# Mutating a minibinder against an HTH tetR-type domain-containing protein

The target is a bacterial HTH tetR-type domain-containing protein.

Target sequence: MAIKEGLRPGGRSARVQESIHSAVRELLEEQERSTVTVPQIAARAGVTPSTIYRRWGDLSMLLADVALARMRPDSEPANTGSLHGDLRAWAEQYLDEMSSEPGRHMLRDVQCSATPGYCVSIISGQLQIILERYRDSAETLPSVDRLINMVVAPTVFRILFSAAPLEVEELHQLIDIALHQ

Starting binder: QLTLEELERELESLFKQIRAIRARRARNAADSSSDSSSSDDSADLDLELALLLFDFQEYWNEWRRARRQQ

Modelled complex:
Amino acid sequence: MAIKEGLRPGGRSARVQESIHSAVRELLEEQERSTVTVPQIAARAGVTPSTIYRRWGDLSMLLADVALARMRPDSEPANTGSLHGDLRAWAEQYLDEMSSEPGRHMLRDVQCSATPGYCVSIISGQLQIILERYRDSAETLPSVDRLINMVVAPTVFRILFSAAPLEVEELHQLIDIALHQ
Amino acid sequence: QLTLEELERELESLFKQIRAIRARRARNAADSSSDSSSSDDSADLDLELALLLFDFQEYWNEWRRARRQQ
């Protein structure tokens, strides 16, 4: 099987991954976590152990992938009726959560050690939902990358490395600049 | 069920455990060459961390929901 450039998640590969993820969750509810094994997961998911080893390498990587998948937000970004409003609401919620004590620890202790790109993929998904709402508008839309580079990255930098938290007005100015392309 | 304050305490406990596991893993990498004993210890710590993430993800999601409702 050849991997094609631009191949999207979905279809057969996504169904196999979801079957394996479901098997992990079921077994962790049924038995002590330290006793769960790759052969048990494979049998429950209807795949071979070699499928799991090929895709994740070992049990710990599979377990981490399942746990991280469950941290995705279960609600869509607020819909305020405008691009500006949606981005401001999203960014304000992000700043509030991630500048809190638990949020700073999440950034430092969990996200900094995650697989490269994991944090970006979650943020990208949320921003893409917002941008899609306005794809048919007359306005020129920023790319997700522009929003990450001009709004999210400076916000994370200020949260981790600055004594003073980023003010909401400063955050709004970053959004205004990002929208002025 | 749990209050925002109780959730924050559980998260802090889990963050401390994550940091401790990472510190042990970093010490093991610095103290040894690539022998099989060192490799087994790192795999055990990686598994322990992965299992902690299941407790963490549930408290994190609940904390986010509670915080958004303020």
């Amino acid at each position: 099987m050849a991997i094609k450039e631009g191949l999207r998640p979905g279809g057969r590969s996504a169904r196999v991954q979801e079957s394996i993820h479901s098997a992990v969750r079921e077994l962790l509810e049924e038995q002590e976590r330290s006793t769960v094994t790759v052969p048990q997961i494979a049998a429950r998911a209807g795949v071979t152990p070699s499928t799991i080893y090929r895709r994740w390498g070992d049990l710990s990587m599979l377990l981490a992938d399942v746990a991280l998948a469950r941290m995705r937000p279960d609600s869509e970004p607020a819909n305020t009726g405008s691009l500006h409003g949606d981005l401001r609401a999203w960014a304000e919620q992000y700043l509030d959560e991630m500048s809190s004590e638990p949020g700073r620890h999440m950034l430092r202790d969990v996200q900094c050690s995650a697989t490269p790109g994991y944090c970006v993929s979650i943020i990208s998904g949320q921003l893409q939902i917002i941008l899609e709402r306005y794809r048919d508008s007359a306005e020129t839309l920023p790319s997700v990358d522009r929003l990450i580079n001009m709004v999210v990255a400076p916000t994370v930098f200020r949260i981790l490395f600055s004594a003073a938290p980023l003010e909401v007005e400063e955050l709004h100015q970053l959004i205004d600049i990002a929208l002025h392309q | 069920q749990l209050t925002l304050e109780e959730l924050e305490r559980e998260l802090e406990s889990l963050f401390k455990q994550i940091r401790a596991i990472r510190a042990r893993r970093a010490r093991n990498a610095a103290d040894s060459s690539s022998d099989s004993s060192s490799s087994d210890d790192s795999a055990d710590l990686d598994l322990e961390l992965a299992l902690l993430l299941f407790d963490f993800q549930e408290y994190w999601n609940e904390w986010r929901r509670a915080r958004r409702q303020q």

All structures and binding effects here are computed rather than measured, and could be mistaken.

## Trial 1: Ala50 to Gln, Gln57 to Ala

In binder helix 2, Ala50 touches target Ser60, Leu63 and Ala64, and Gln57 touches target Arg70 and Met71. Predicted outcome: the pair stabilizes the complex and is carried forward.

Gln50 keeps Leu63 and Ala64, Ala57 keeps its partners, and binder Phe54 gains a backbone hydrogen bond to Arg70. A smaller residue 57 may let the helix settle, but neither mutation is tested alone.

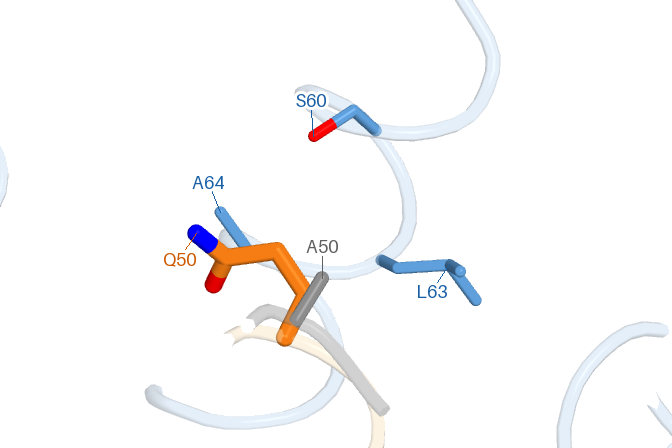
Ala50 to Gln near target Ser60, Leu63 and Ala64, with the old side chain gray, the new one orange and target residues blue. Each close-up shows one of several predicted models, with close polar atoms joined by dashes; the text follows the consensus of the predictions, so the two can differ.

## Trial 2: Asn61 to Gln

Binder Asn61 hydrogen-bonds to the backbone of target Arg70. The predicted effect of Gln is detrimental, so Asn stays.

Gln61 also reaches the backbone of target Met71 and Arg72, but binder Phe54 loses its hydrogen bond to Arg70. The longer amide may nudge the helix out of place.

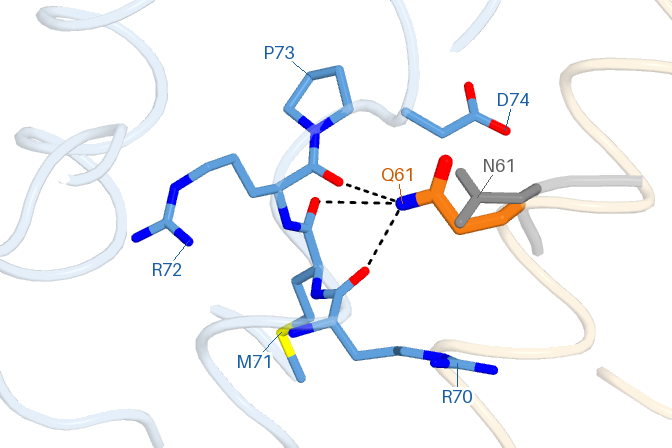
Asn61 to Gln beside target Arg70 through Asp74.

## Trial 3: Arg64 to Phe

Binder Arg64 rests against target Pro73 and Glu97, forming a salt bridge with the latter. The Phe variant is predicted to bind far more loosely than the best design so far and is dropped.

The ring touches both residues but cannot pair with the carboxylate, suggesting that charge matters here.

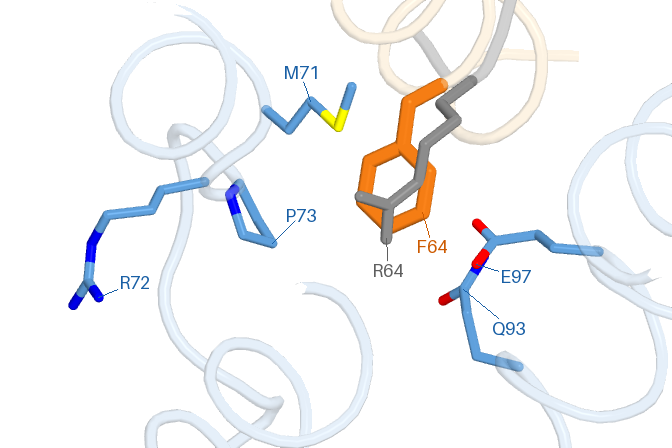
Arg64 to Phe near target Pro73 and Glu97.

## Trial 4: Phe54 to Asp

Binder Phe54 lies against target Arg25, Leu28, Val66 and Arg70. If tested, Asp should come out far behind the best design so far, so Phe stays.

Asp54 forms a salt bridge with Arg70, but the ring's packing disappears, as does the bridge from binder Asp55 to target Arg33. The new ion pair apparently cannot replace the nonpolar contact.

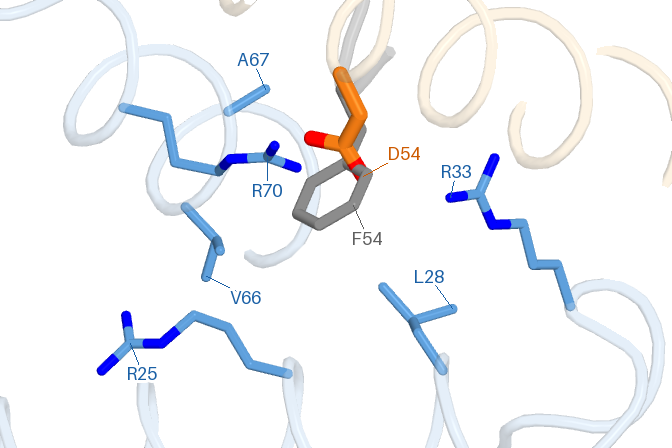
Phe54 to Asp among target Arg25, Leu28, Val66 and Arg70.

## Trial 5: Asp55 to Thr, Phe56 to Ala

Binder Asp55 pairs with target Arg33, while Phe56 contacts target Met71, Met106 and Val110. In predicted standing, the double mutant roughly matches the best design so far, which is retained.

Thr55 hydrogen-bonds to Arg33, and Ala56 only grazes Met106. Neither the charge nor the ring seems essential, though opposing effects could cancel.

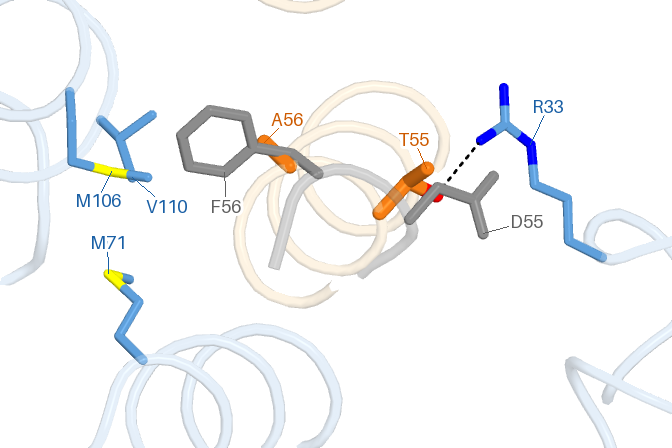
Asp55 to Thr and Phe56 to Ala, with target Arg33, Met71, Met106 and Val110.

## Trial 6: Phe56 to Leu

Binder Phe56 sits on the nonpolar patch of target Met71, Met106 and Val110. Predicted outcome: Leu stabilizes the complex and joins the best design so far.

Leu56 keeps both methionines and gives up Val110. It may fit them more comfortably than a rigid ring, though the contacts alone do not explain the gain.

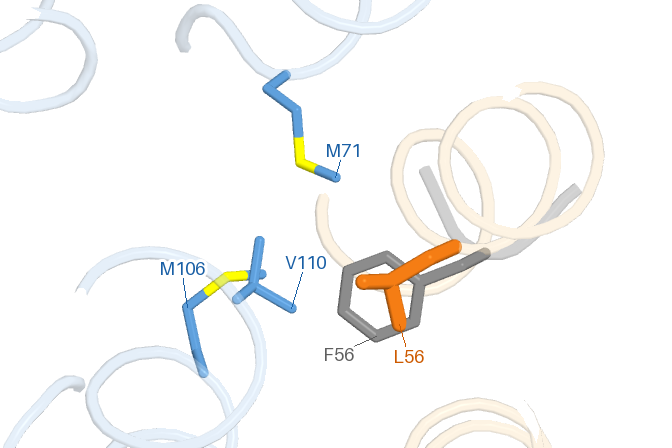
Phe56 to Leu beside target Met71, Met106 and Val110.

## Trial 7: Leu53 to Phe, Leu56 to Phe

Binder Leu53 touches target Val110, and Leu56 touches target Met71 and Met106. The computed effect on binding is unfavorable, and both leucines stay.

Phe53 adds target Ser113, which binder Arg22 stops touching, and Phe56 regains Val110. Undoing the previous mutation could account for the loss without any harm from Phe53.

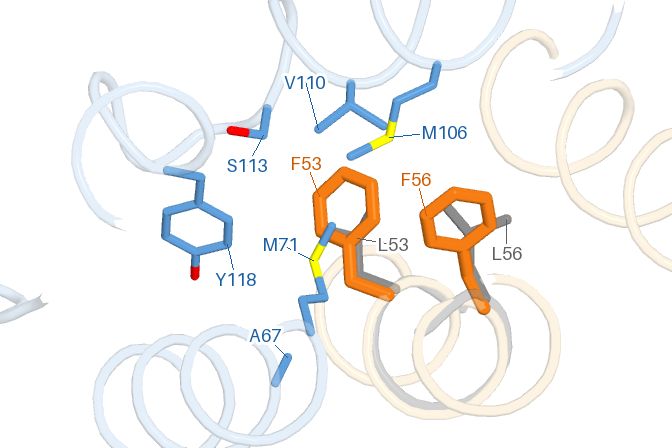
Leu53 to Phe and Leu56 to Phe near target Met71, Met106, Val110 and Ser113.

## Trial 8: Trp60 to Phe, Arg68 to Gly

Binder Trp60 covers target Met98, Pro102, Gly103 and Met106, and Arg68 touches target Gln93. This variant is modelled as a looser binder than the best design so far and is set aside.

Phe60 no longer reaches Met98, and Gly68 has no lasting contact. The smaller ring, glycine's poor helix propensity, or both could be responsible.

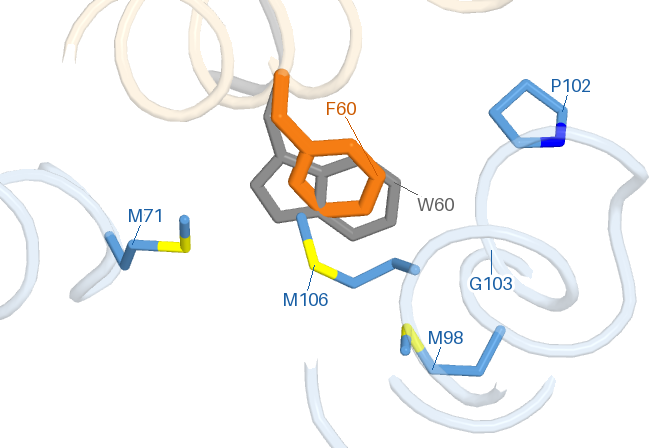
Trp60 to Phe among target Met98, Pro102, Gly103 and Met106.

## Trial 9: Ala20 to Asp

Ala20, in binder helix 1, has no persistent target contact. Asp should come out about level with the best design so far and is not kept.

It also stays clear of the target, probably leaving its charge in solvent.

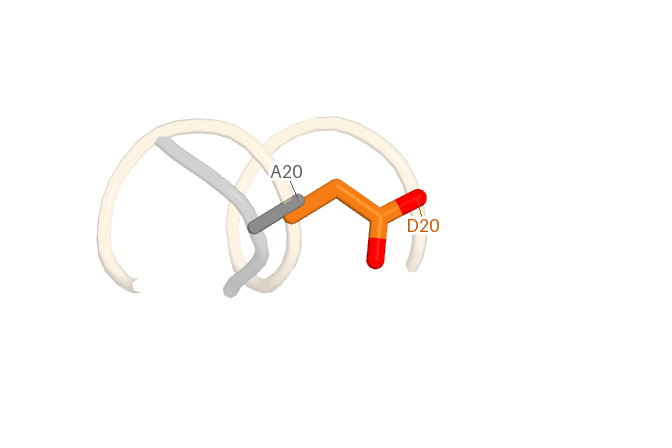
Ala20 to Asp, with no target residue close enough to draw.

## Trial 10: Asp41 to Glu

Asp41, in binder helix 2, does not engage the target. The Glu variant is predicted to roughly match the best design so far, so Asp stays.

The longer side chain carries the same charge and finds no partner either.

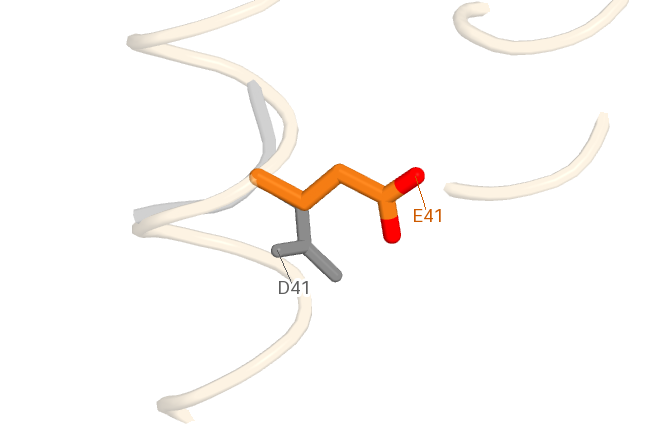
Asp41 to Glu, with no target residue nearby to show.

## Trial 11: Gln50 to Lys, Leu56 to Lys

Binder Gln50 contacts target Leu63 and Ala64, and Leu56 contacts target Met71 and Met106. Predicted outcome: the complex is about as stable as before, and the pair is not adopted.

Lys50 keeps only Ala64. Lys56 keeps Met106 and forms a salt bridge with target Asp109, which also trades binder Arg19 for Arg22 as a partner. The new pairing may offset lost packing.

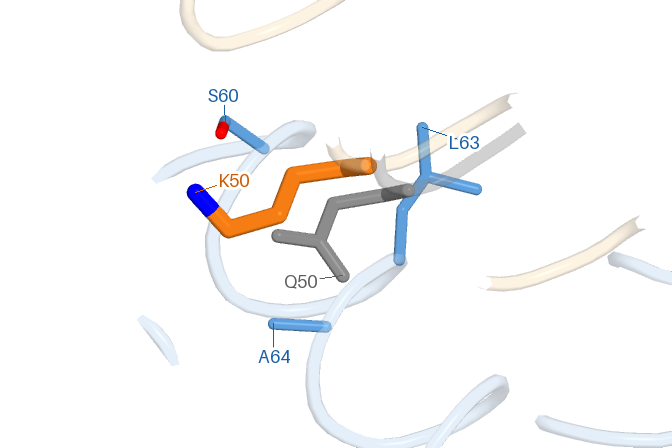
Gln50 to Lys near target Ser60, Leu63 and Ala64.

## Trial 12: Phe54 to Gln

Binder Phe54 contacts target Arg25, Leu28, Val66 and Arg70. The predicted effect of Gln is detrimental, and Phe remains.

Gln54 merely brushes target Ala67, while binder Leu47 and Leu51 lose contacts with target leucines. Since both neutral and charged polar replacements fall behind, this site probably needs hydrophobic bulk.

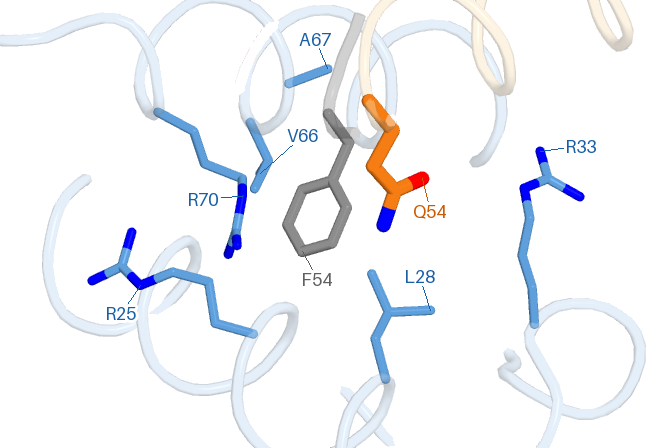
Phe54 to Gln among target Arg25, Leu28, Val66, Ala67 and Arg70.

## Trial 13: Leu4 to Ile

Leu4, early in binder helix 1, has no regular target partner. The Ile variant is expected to bind about as tightly as the best design so far and is not carried forward.

This conservative swap likewise stays off the interface.

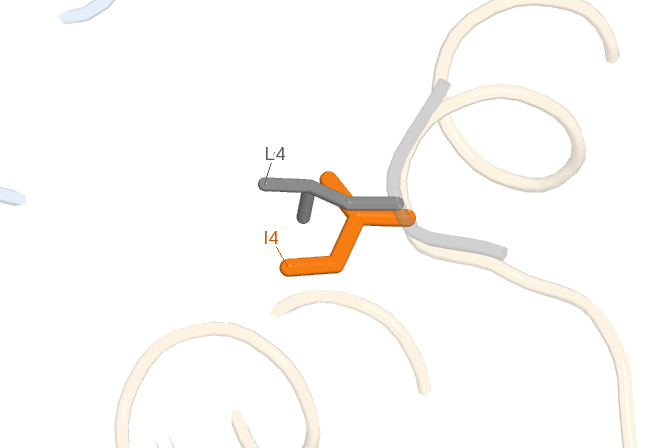
Leu4 to Ile, with no target residue within drawing range.

## Trial 14: Arg64 to His

Binder Arg64 touches target Pro73 and pairs with target Glu97. If tested, His should fall far behind the best design so far, so Arg stays.

His64 touches both and hydrogen-bonds to Glu97, but is short and mostly uncharged. Together with the Phe result, this points to a need for a long, positive side chain.

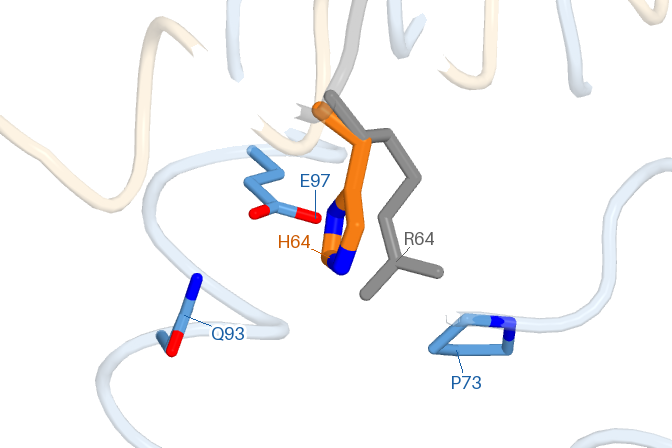
Arg64 to His near target Pro73, Gln93 and Glu97.

## Trial 15: Ala57 to Glu

Binder Ala57 sits against target Arg70 and Met71. In predicted standing, Glu greatly underperforms the best design so far and is discarded.

Glu57 instead contacts target Ala67 and Ile122, with no salt bridge to Arg70. Placing a carboxylate among nonpolar residues is probably costly, and its added bulk may disturb nearby packing.

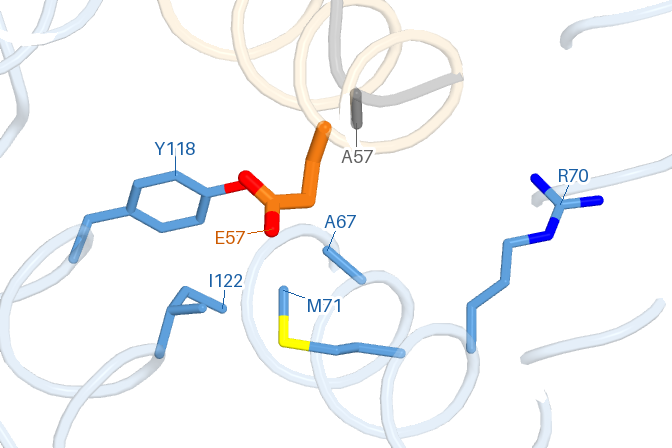
Ala57 to Glu among target Ala67, Arg70, Met71 and Ile122.

## Trial 16: Phe15 to Leu, Leu56 to Lys

Phe15, in binder helix 1, spans target Pro102, His105, Met106 and Val110, and Leu56 meets target Met71 and Met106. Predicted outcome: the pair strongly destabilizes the complex and is dropped.

Leu15 touches only target His105 and Asp109, and Lys56 touches Met106 without its earlier salt bridge. Lys56 is tolerated in trial 11, so suspicion falls on losing the ring, though that mutation is not isolated.

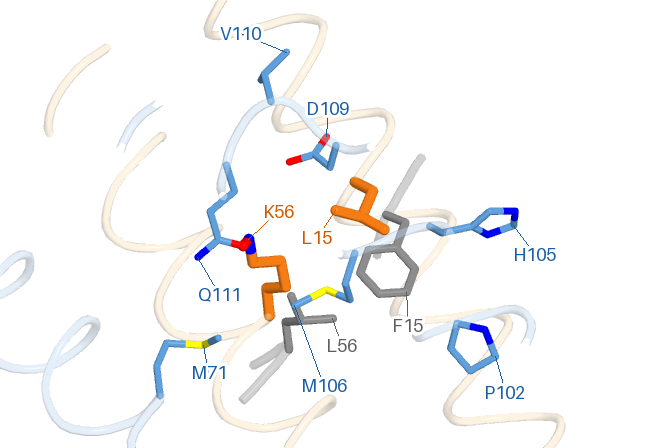
Phe15 to Leu and Leu56 to Lys near target Pro102, His105, Met106, Asp109 and Val110.

## Trial 17: Gln50 to Trp, Leu53 to Phe

Binder Gln50 rests on target Leu63 and Ala64, and Leu53 on target Val110. The computed effect on binding is about neutral, so neither mutation is kept.

Trp50 adds target Leu68 and Thr115, and Phe53 adds target Met71 and Ala114, while binder Arg22 loses target Ser113. There seems to be room for both rings, but the contacts do not explain why the extra packing brings no gain.

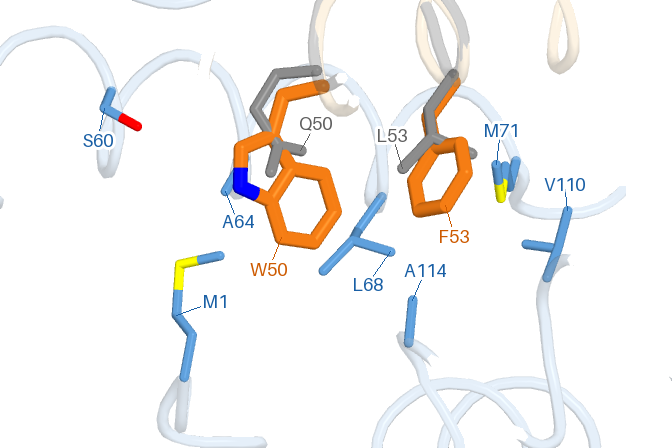
Gln50 to Trp and Leu53 to Phe near target Ala64, Leu68, Met71, Val110 and Ala114.

## Trial 18: Ile18 to Pro, Arg65 to Tyr

Binder Ile18 lightly touches target Asp109 and Val110 from helix 1, and Arg65 forms a salt bridge with target Asp74. This variant is predicted to bind far more loosely than the best design so far and is discarded.

Neither new residue holds a contact, the binder shifts, and its Phe15 leaves target Pro102 and His105. Proline probably distorts helix 1, though the lost bridge may contribute.

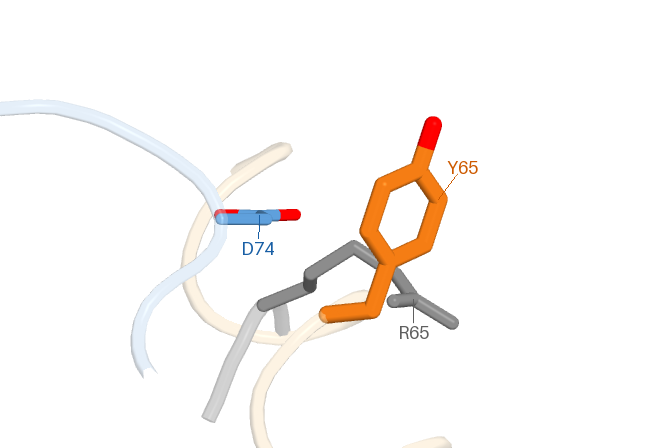
Arg65 to Tyr beside target Asp74.

## The final design and what the target wants

The best design overall comes from trial 6 and carries Ala50 to Gln, Phe56 to Leu and Gln57 to Ala. It is predicted to bind far better than the start, with a confidently modelled interface.

Final binder: QLTLEELERELESLFKQIRAIRARRARNAADSSSDSSSSDDSADLDLELQLLLFDLAEYWNEWRRARRQQ

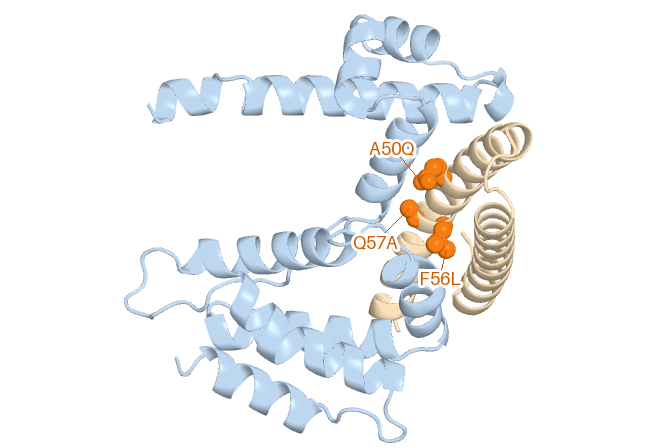
The final complex, with the target pale blue, the binder pale orange and side chains that differ from the start as orange spheres.

The predictions favor a hydrophobic center: binder Phe54 against target Leu28 and Val66, Leu rather than Phe at 56 against the target methionines, and a small residue such as Ala at 57. Paired mutations also suggest keeping the large rings of binder Phe15 and Trp60 over target Pro102 and Met106.

Among charges, the predictions most clearly favor binder Arg64 facing target Glu97. Binder Arg19, Arg65 and Arg67 pair with other target acids, though their individual value is untested. Binder position 61 prefers Asn to Gln for bonding to the target backbone.

Binder positions 50, 53 and 55 appear more permissive, and the swaps at 4, 20 and 41 make little difference. The predictions argue against polar residues at 54, Glu at 57, losing the charge at 64 and, tentatively, proline within helix 1.